The target is a head-tail connector protein from Alphaproteobacteria, or possibly one domain of it: MTDLSALKLHLRLDADDTSEDTLLEAKLAAATAMARAYTGTSRTGPVRDEAILKIAAELYENREADAAPVEALRLLDPFRNWTFG

The starting binder is a nanobody, numbered sequentially along its chain: QVQLQESGGGSVQAGGSLKLSCAASGRTSSILLMGWFRQAPGQDREFVATIVDGGFKNYADSVKGRFTISRDNAKNTGYLQMNSLKPEDTAVYYCAAYVAREGSPVDFDTYWGQGTQVTVSS

This is the structural model for those sequences.
């Protein structure tokens, strides 16, 4: 599951602290879009969910970094063959 | 709704460089990320690069170190600098925008440009 609560838990943020909810939702949406772009599919599953949470956490923590979240994207490599026509 | 227009394609010899542009208009403040994809004749559309608002970039292994994605938020324009071009880079290049859906900030829609041809000769 890739929702706001899961992202807060992953980041070790208090579930009751809503001061950054809009920012965290935007990071989660961007991470989901990155996974879609990288794999060419919206197929769900626990490996994809973990990759999305890791990407979102990287986007939150490293807002100006040029480095890709390489390890998180590598979790998606087995799914990249879904993009053929 | 977002409209995308690619430009900057053309013909170049191997080892050369090109810079592609993707001008966005419409609901540009809702763009989560911009990306570049390419499609060679008879092949599926292939991921090339993405950039998130805030500068975070990701590349396909085949272009890493040669291509650079960037974005000018003031102009609502994404760019793809392509250096050390190879014949294998020959394709139609498409810009994509992933746009947050109204009323559901964790959902998005994908919009595509019309494509720009890049041809790399030996």
């Amino acid at each position: 599951m890739t929702d706001l609560s899961a992202l807060k838990l992953h980041l070790r943020l208090d579930a009751d602290d809503t001061s950054e909810d809009t920012l965290l939702e935007a990071k989660l949406a961007a991470a989901t879009a990155m996974a879609r772009a990288y794999t060419g599919t919206s197929r769900t599953g626990p490996v994809r969910d973990e990759a999305i949470l890791k990407i979102a956490a990287e986007l939150y923590e490293n807002r100006e970094a040029d480095a890709a979240p390489v390890e998180a994207l590598r979790l998606l490599d087995p799914f990249r063959n879904w993009t053929f026509g | 709704q977002v409209q995308l227009q690619e430009s900057g394609g053309g013909s170049v010899q191997a080892g050369g460089s090109l810079k592609l542009s993707c001008a966005a208009s419409g609901r540009t403040s809702s763009i989560l990320l911009m990306g570049w994809f390419r499609q060679a004749p008879g092949q599926d559309r292939e991921f090339v690069a993405t950039i998130v608002d805030g500068g975070f970039k990701n590349y396909a292994d085949s272009v890493k170190g040669r291509f650079t994605i960037s974005r000018d938020n003031a102009k609502n324009t994404g760019y793809l600098q392509m250096n050390s071009l190879k014949p294998e880079d020959t394709a139609v290049y498409y810009c994509a925008a992933y746009v947050a859906r109204e009323g559901s900030p964790v959902d998005f829609d994908t919009y595509w440009g019309q494509g720009t041809q890049v041809t790399v000769s030996s």

The site centers on the target's helical stretch from Glu25 to Tyr38, rich in alanines and including Met34 and Arg36. Nearby lie its Leu59 and a loop running through Asp66, Ala67 and Ala68. All structures and binding outcomes here come from computation, not experiment. Each trial mutates the nanobody and is compared with the working design, the best so far.

Does affinity rise or fall with threonine in place of Lys57, a CDR2 residue that grazes target Asp66, Ala67 and Ala68? It is predicted to fall sharply, and no reliable complex emerges. Such light contacts do not explain the loss. The starting sequence remains the working design.

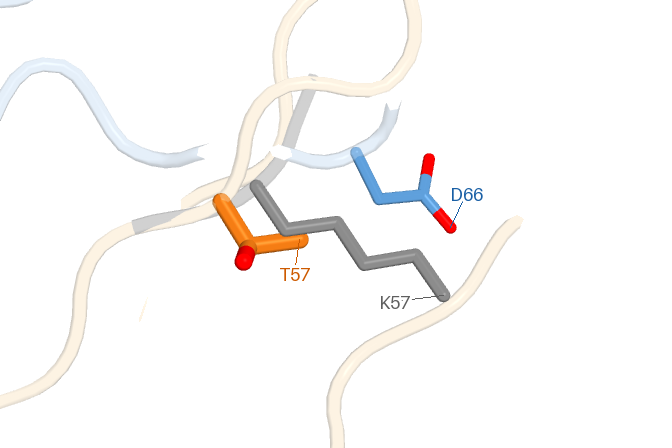
Threonine in place of Lys57 near target Asp66, with the old side chain gray, the new one orange and target residues blue. The close-ups each come from a single predicted structure, whose polar contacts are dashed; the description keeps to bonds found in a majority of the models.

Is isoleucine in place of Thr50, which brushes target Ala37 from CDR2, harmful or helpful? Very harmful, the prediction suggests, with no dependable placement of the binder. There may be no room for a larger side chain, and threonine stays.

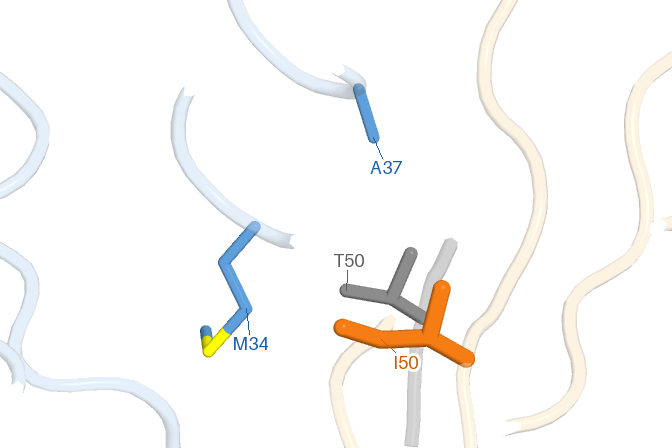
Isoleucine in place of Thr50, with target Met34 and Ala37.

Does valine in place of Leu32, which rests on target Ala29 from CDR1, hurt binding? No, it is predicted to help. Valine touches target Ala29 and Ala30. Binder Leu33, Val52 and Tyr98 also gain contacts along the helix, although framework Phe37 loses target Ala37. A shorter side chain probably lets the binder settle closer against the alanines. Val32 joins the working design.

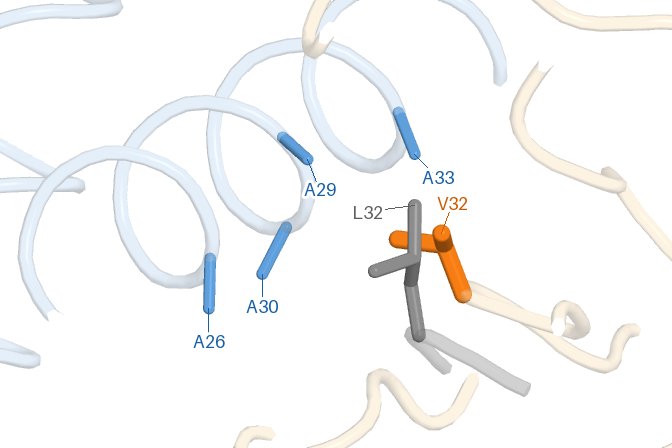
Valine in place of Leu32, with target Ala26, Ala29, Ala30 and Ala33.

Is there affinity to gain from alanine in place of Val32, threonine in place of Lys57 and aspartate in place of Tyr98? Val32 touches target Ala29 and Ala30, Lys57 now has a backbone hydrogen bond with target Asp66, and Tyr98, in CDR3, covers target Ala33, Arg36 and Ala37. Predicted affinity drops steeply, and the binding mode is unresolved. Thr57 has already fared poorly alone, but the blame here cannot be divided. All three are dropped.

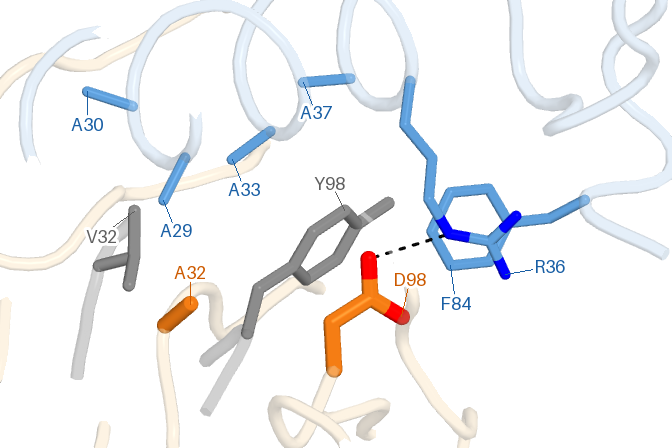
Aspartate in place of Tyr98 and alanine in place of Val32, with target Ala29, Ala30, Ala33, Arg36 and Ala37.

Is affinity gained or lost with serine in place of Phe56, leucine in place of Tyr98 and glutamate in place of Pro105? Phe56, in CDR2, spans target Met34, Glu58, Leu59 and Ala65 to Ala68; Tyr98 lies on the helix; Pro105, in CDR3, skims target Glu25 and Ala29. Much is lost in the prediction, which finds no convincing fit. Removing two rings and putting an acid near target Glu25 could each contribute. None is kept.

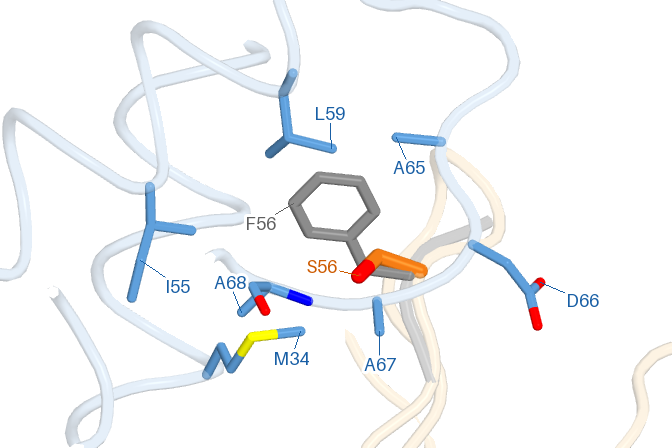
Serine in place of Phe56, laid onto the earlier pose, with target Met34, Leu59 and Ala65 to Ala68.

Is tryptophan in place of Val52, the CDR2 residue against target Ala30 and Met34, helpful or harmful? Decidedly harmful, as modelled, and the binder has no settled position. The double ring is probably too large so close to the helix, and it is set aside.

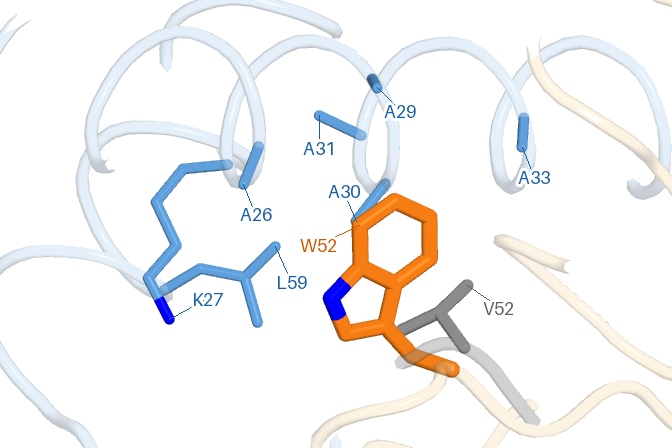
Tryptophan in place of Val52, laid onto the earlier pose, with target Ala29, Ala30, Ala33 and Leu59.

Does binding suffer with valine in place of Phe56, whose ring reaches target Met34, Glu58, Leu59 and the Asp66 loop? No, predicted binding improves greatly. Valine touches only target Leu59, Ala67 and Ala68, and binder Val32 loses target Ala30. However, binder Lys57 gains a backbone hydrogen bond with target Ala68, and binder Asn58 rests against that same alanine. The smaller side chain seems to let the two backbones pair more fully. Val56 is carried forward.

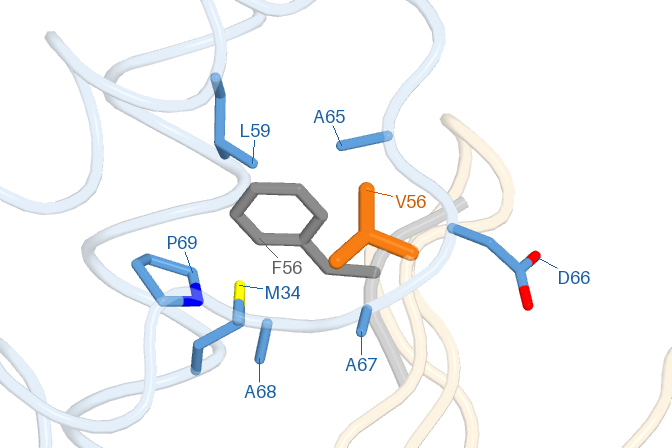
Valine in place of Phe56, with target Met34, Leu59 and Ala65 to Pro69.

Is phenylalanine in place of Leu33, which sits in CDR1 against target Ala33, Met34 and Ala37, a gain-of-affinity mutation? No, computed affinity falls a long way, without a credible complex. A rigid ring may not fit where leucine nestles against the helix, so leucine stays.

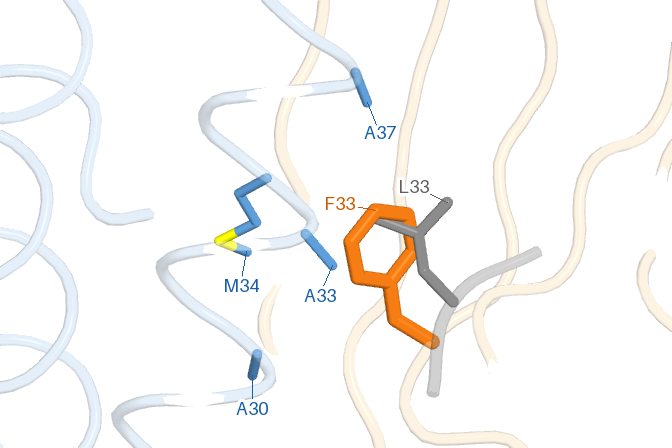
Phenylalanine in place of Leu33, with target Ala30, Ala33, Met34 and Ala37.

Which way does affinity move with serine in place of Tyr98, the ring over target Ala33, Arg36 and Ala37? Far downward, by prediction, leaving the arrangement uncertain. Serine is presumably too short to cover the alanines or arginine's hydrocarbon stem. Tyrosine is retained.

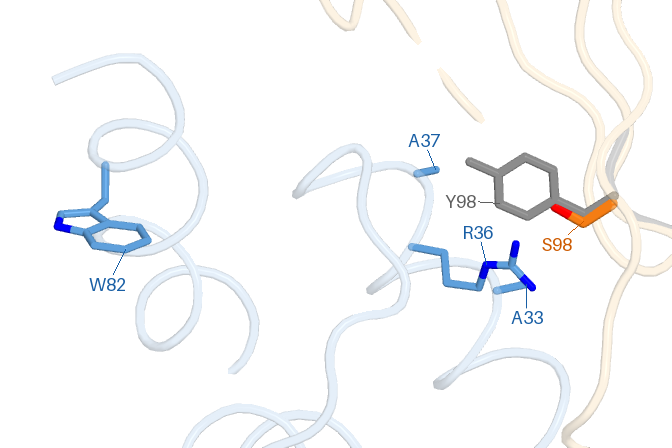
Serine in place of Tyr98, with target Ala33, Arg36, Ala37 and Trp82.

Are tryptophan in place of Leu33, glutamate in place of Tyr98 and glutamate in place of Phe108 harmful or helpful together? All three original residues meet target Ala33; Phe108, in CDR3, also touches target Ala29, Thr32 and Arg36, with a backbone hydrogen bond to the arginine. The set is predicted to be very harmful, yields no trustworthy structure and is discarded. Any attraction to target Arg36 may be outweighed by crowding or by burying charge against alanines.

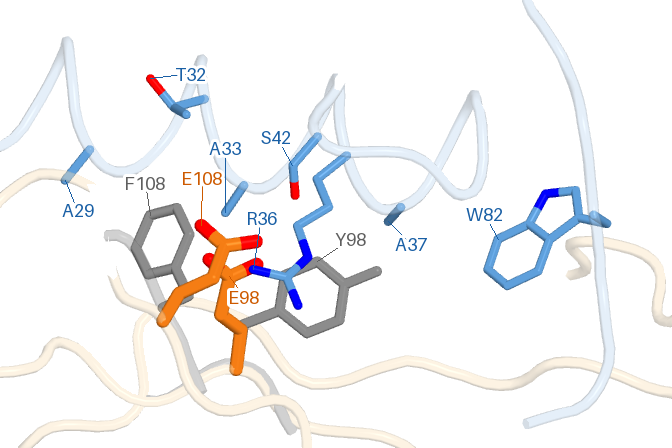
Glutamate in place of both Phe108 and Tyr98, laid onto the earlier pose, with target Ala29, Thr32, Ala33, Arg36 and Ala37.

Does threonine in place of Lys57 hurt, now that the lysine has backbone hydrogen bonds with target Asp66 and Ala68 and a salt bridge to Asp66? Yes, predicted binding is far weaker, with no clear docking. Threonine cannot form the salt bridge, but it also fared poorly before that bridge appeared, so this is at most part of the reason. Lysine stays.

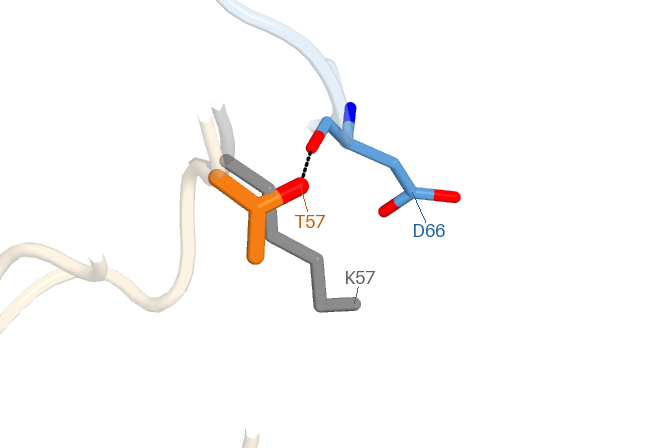
Threonine in place of Lys57, with target Asp66.

Does affinity gain from tyrosine in place of Leu33, arginine in place of Lys57 and alanine in place of Pro105? Leu33 meets target Ala33, Met34 and Ala37, Lys57 holds the Asp66 loop, and Pro105 lightly touches target Glu25 and Ala29. No, the expected loss is large, and the binder cannot be placed reliably. Another ring at position 33 is a suspect, though no mutation is isolated. None is adopted.

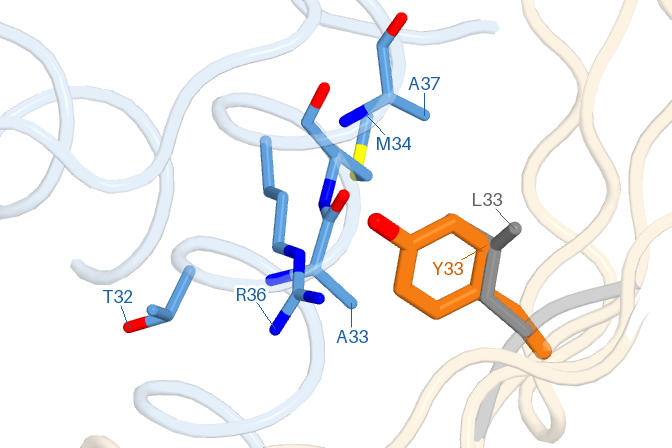
Tyrosine in place of Leu33, laid onto the earlier pose, with target Ala33, Met34, Arg36 and Ala37.

Does affinity rise or fall with lysine in place of Val56, asparagine in place of Lys57 and threonine in place of Phe108? The first two original residues hold the target around Leu59 and the Asp66 loop, while Phe108 lies on its helix. Modelled affinity falls heavily, with no well-defined complex. Two nonpolar contacts turn polar and the salt bridge partner goes, any of which might matter. The working design stands.

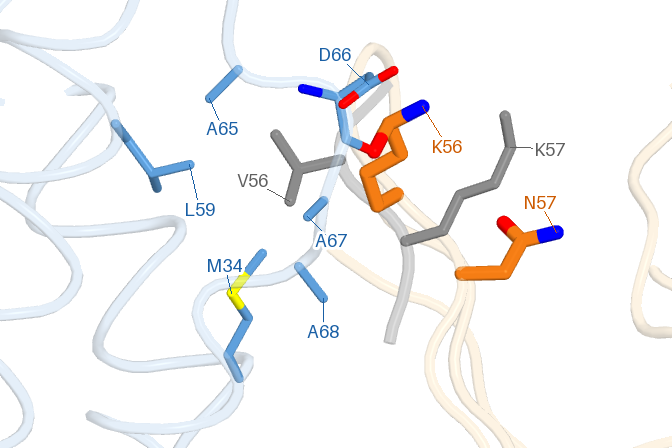
Lysine in place of Val56 and asparagine in place of Lys57, with target Leu59 and Ala65 to Ala68.

Is tyrosine in place of Phe108, which contacts target Ala29, Thr32, Ala33 and Arg36, harmful or helpful? Strongly harmful, apparently, and the prediction offers no firm geometry. The added hydroxyl may lack room or a hydrogen-bonding partner, and it is not kept.

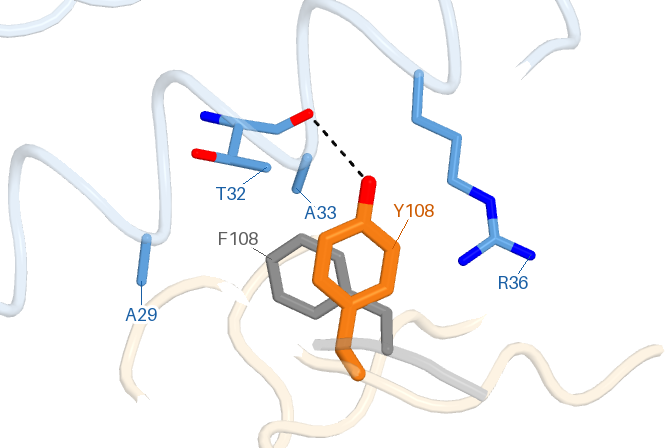
Tyrosine in place of Phe108, with target Ala29, Thr32, Ala33 and Arg36.

Is binding hurt by alanine in place of Val32, phenylalanine in place of Val56 and valine in place of Phe108? Val32 touches target Ala29, Val56 touches target Leu59, Ala67 and Ala68, and Phe108 spans target Ala29 to Arg36. Yes, the predicted damage is large. Binder Ala32 keeps its contact, and Phe56 spreads out again but misses target Ala68. Val108 keeps the hydrogen bond while losing target Ala29 and Ala33. Undoing the earlier gain at position 56 plausibly contributes. The set is dropped.

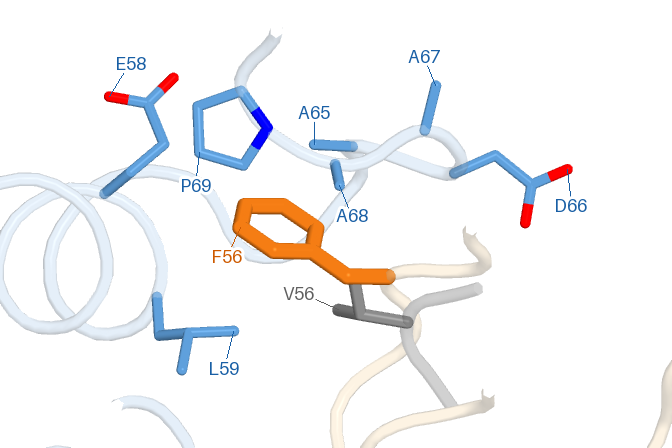
Phenylalanine in place of Val56, with target Glu58, Leu59 and Ala65 to Pro69.

Is lysine in place of Val56, on its own, a gain against target Leu59, Ala67 and Ala68, where valine sits? No, predicted affinity is much reduced, and no persuasive complex forms. A long, charged side chain probably suits this small nonpolar patch poorly. Valine stays.

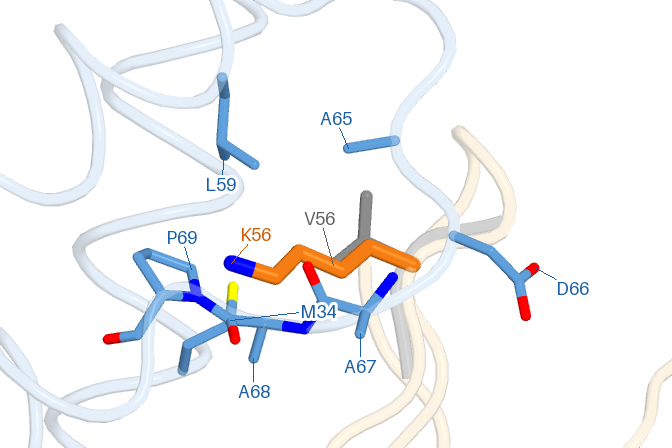
Lysine in place of Val56, laid onto the earlier pose, with target Leu59, Asp66, Ala67 and Ala68.

Is affinity gained or lost with tyrosine in place of Val56, against those same three target residues? A great deal is lost, by computation. Tyrosine makes new hydrogen bonds to the backbone of target Leu59, Asn62 and Arg63, but binder Lys57 and Asn58 both lose hold of target Ala68. This reverses what valine brought, suggesting that backbone pairing matters more than a ring's extra contacts. Valine again stays.

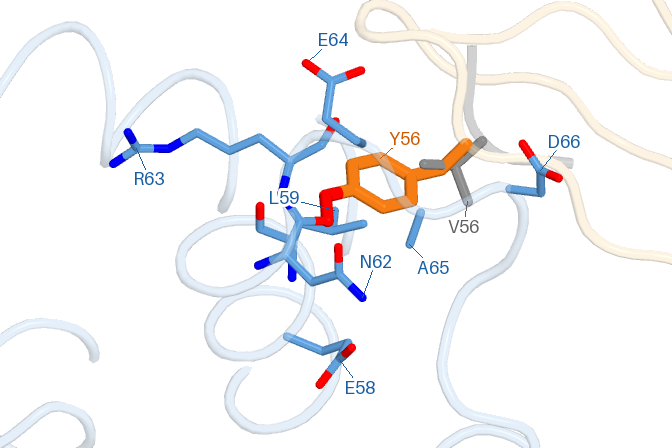
Tyrosine in place of Val56, with target Leu59, Asn62, Arg63 and Asp66.

Is leucine in place of Tyr98, which covers target Ala33, Arg36 and Ala37, helpful or harmful by itself? Very harmful, in the prediction, with the binder's position left in doubt. Since serine also fares poorly, the broad ring or its hydroxyl seems to offer something that nonpolar character alone cannot. Tyr98 remains.

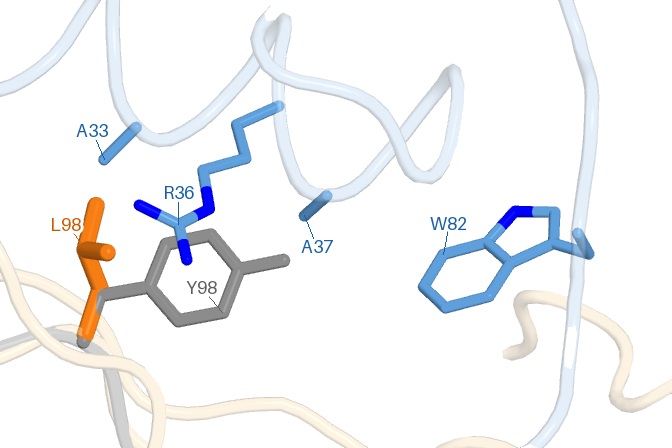
Leucine in place of Tyr98, laid onto the earlier pose, with target Ala33, Arg36, Ala37 and Trp82.

Do threonine in place of Val52, threonine in place of Val106 and leucine in place of Phe108 hurt binding? Val52 touches target Ala30 and Met34, Val106 in CDR3 touches target Leu28 and Thr32, and Phe108 spans target Ala29 to Arg36. No, they are predicted to help. Binder Thr52 keeps only target Met34, and Thr106 keeps both contacts. Leu108 retains everything but target Ala29, against which binder Pro105 now rests. Threonine preserves valine's shape, and leucine may ease the fit, but no single mutation can be credited. All three are kept.

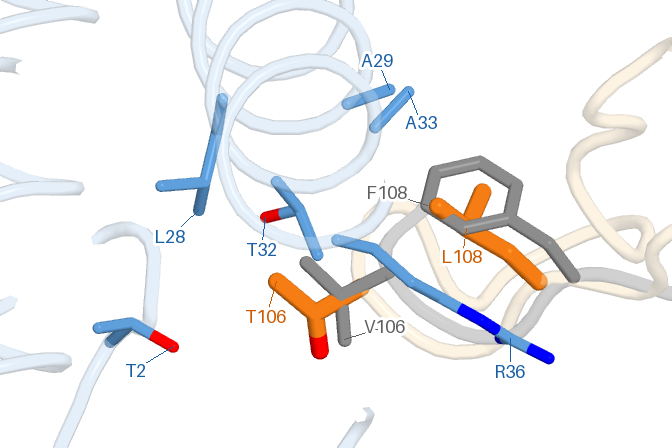
Leucine in place of Phe108 and threonine in place of Val106, with target Leu28, Ala29, Thr32, Ala33 and Arg36.

That variant is the best overall, carrying Val32, Thr52, Val56, Thr106 and Leu108: QVQLQESGGGSVQAGGSLKLSCAASGRTSSIVLMGWFRQAPGQDREFVATITDGGVKNYADSVKGRFTISRDNAKNTGYLQMNSLKPEDTAVYYCAAYVAREGSPTDLDTYWGQGTQVTVSS

Its predicted binding is far better than the start's, with moderate confidence in the modelled interface.

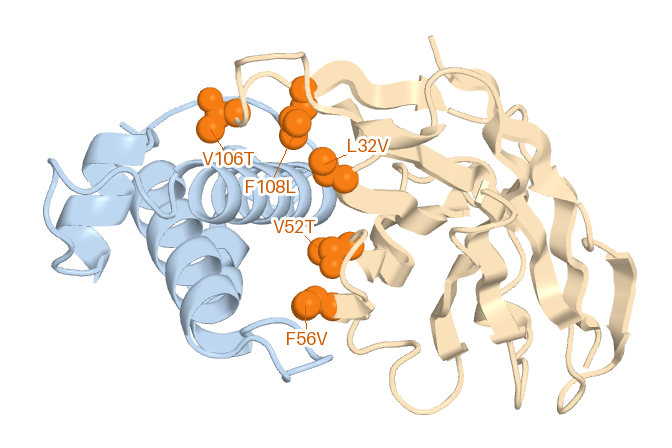
The whole final complex, target pale blue and binder pale orange, with side chains that differ from the start as orange spheres.

What does this target want from a binder? On its alanine-rich helix, the predictions favor a close, mostly nonpolar fit: binder Leu33 against target Ala33 and Met34, the Tyr98 ring over target Ala33, Arg36 and Ala37, and leucine or phenylalanine at 108. Framework Phe37 and Phe47 meet target Ala37 and Tyr38, and binder Thr110 hydrogen-bonds to target Arg36. Compact side chains suit binder positions 32, 50, 52 and 106. At the target's loop, the predictions favor a small nonpolar residue at binder position 56, with Lys57 pairing backbone to backbone with target Asp66 and Ala68. They disfavor rings at binder positions 33, 52 and 56, lysine at 56, isoleucine at 50, threonine at 57, tyrosine at 108 and shrinking Tyr98.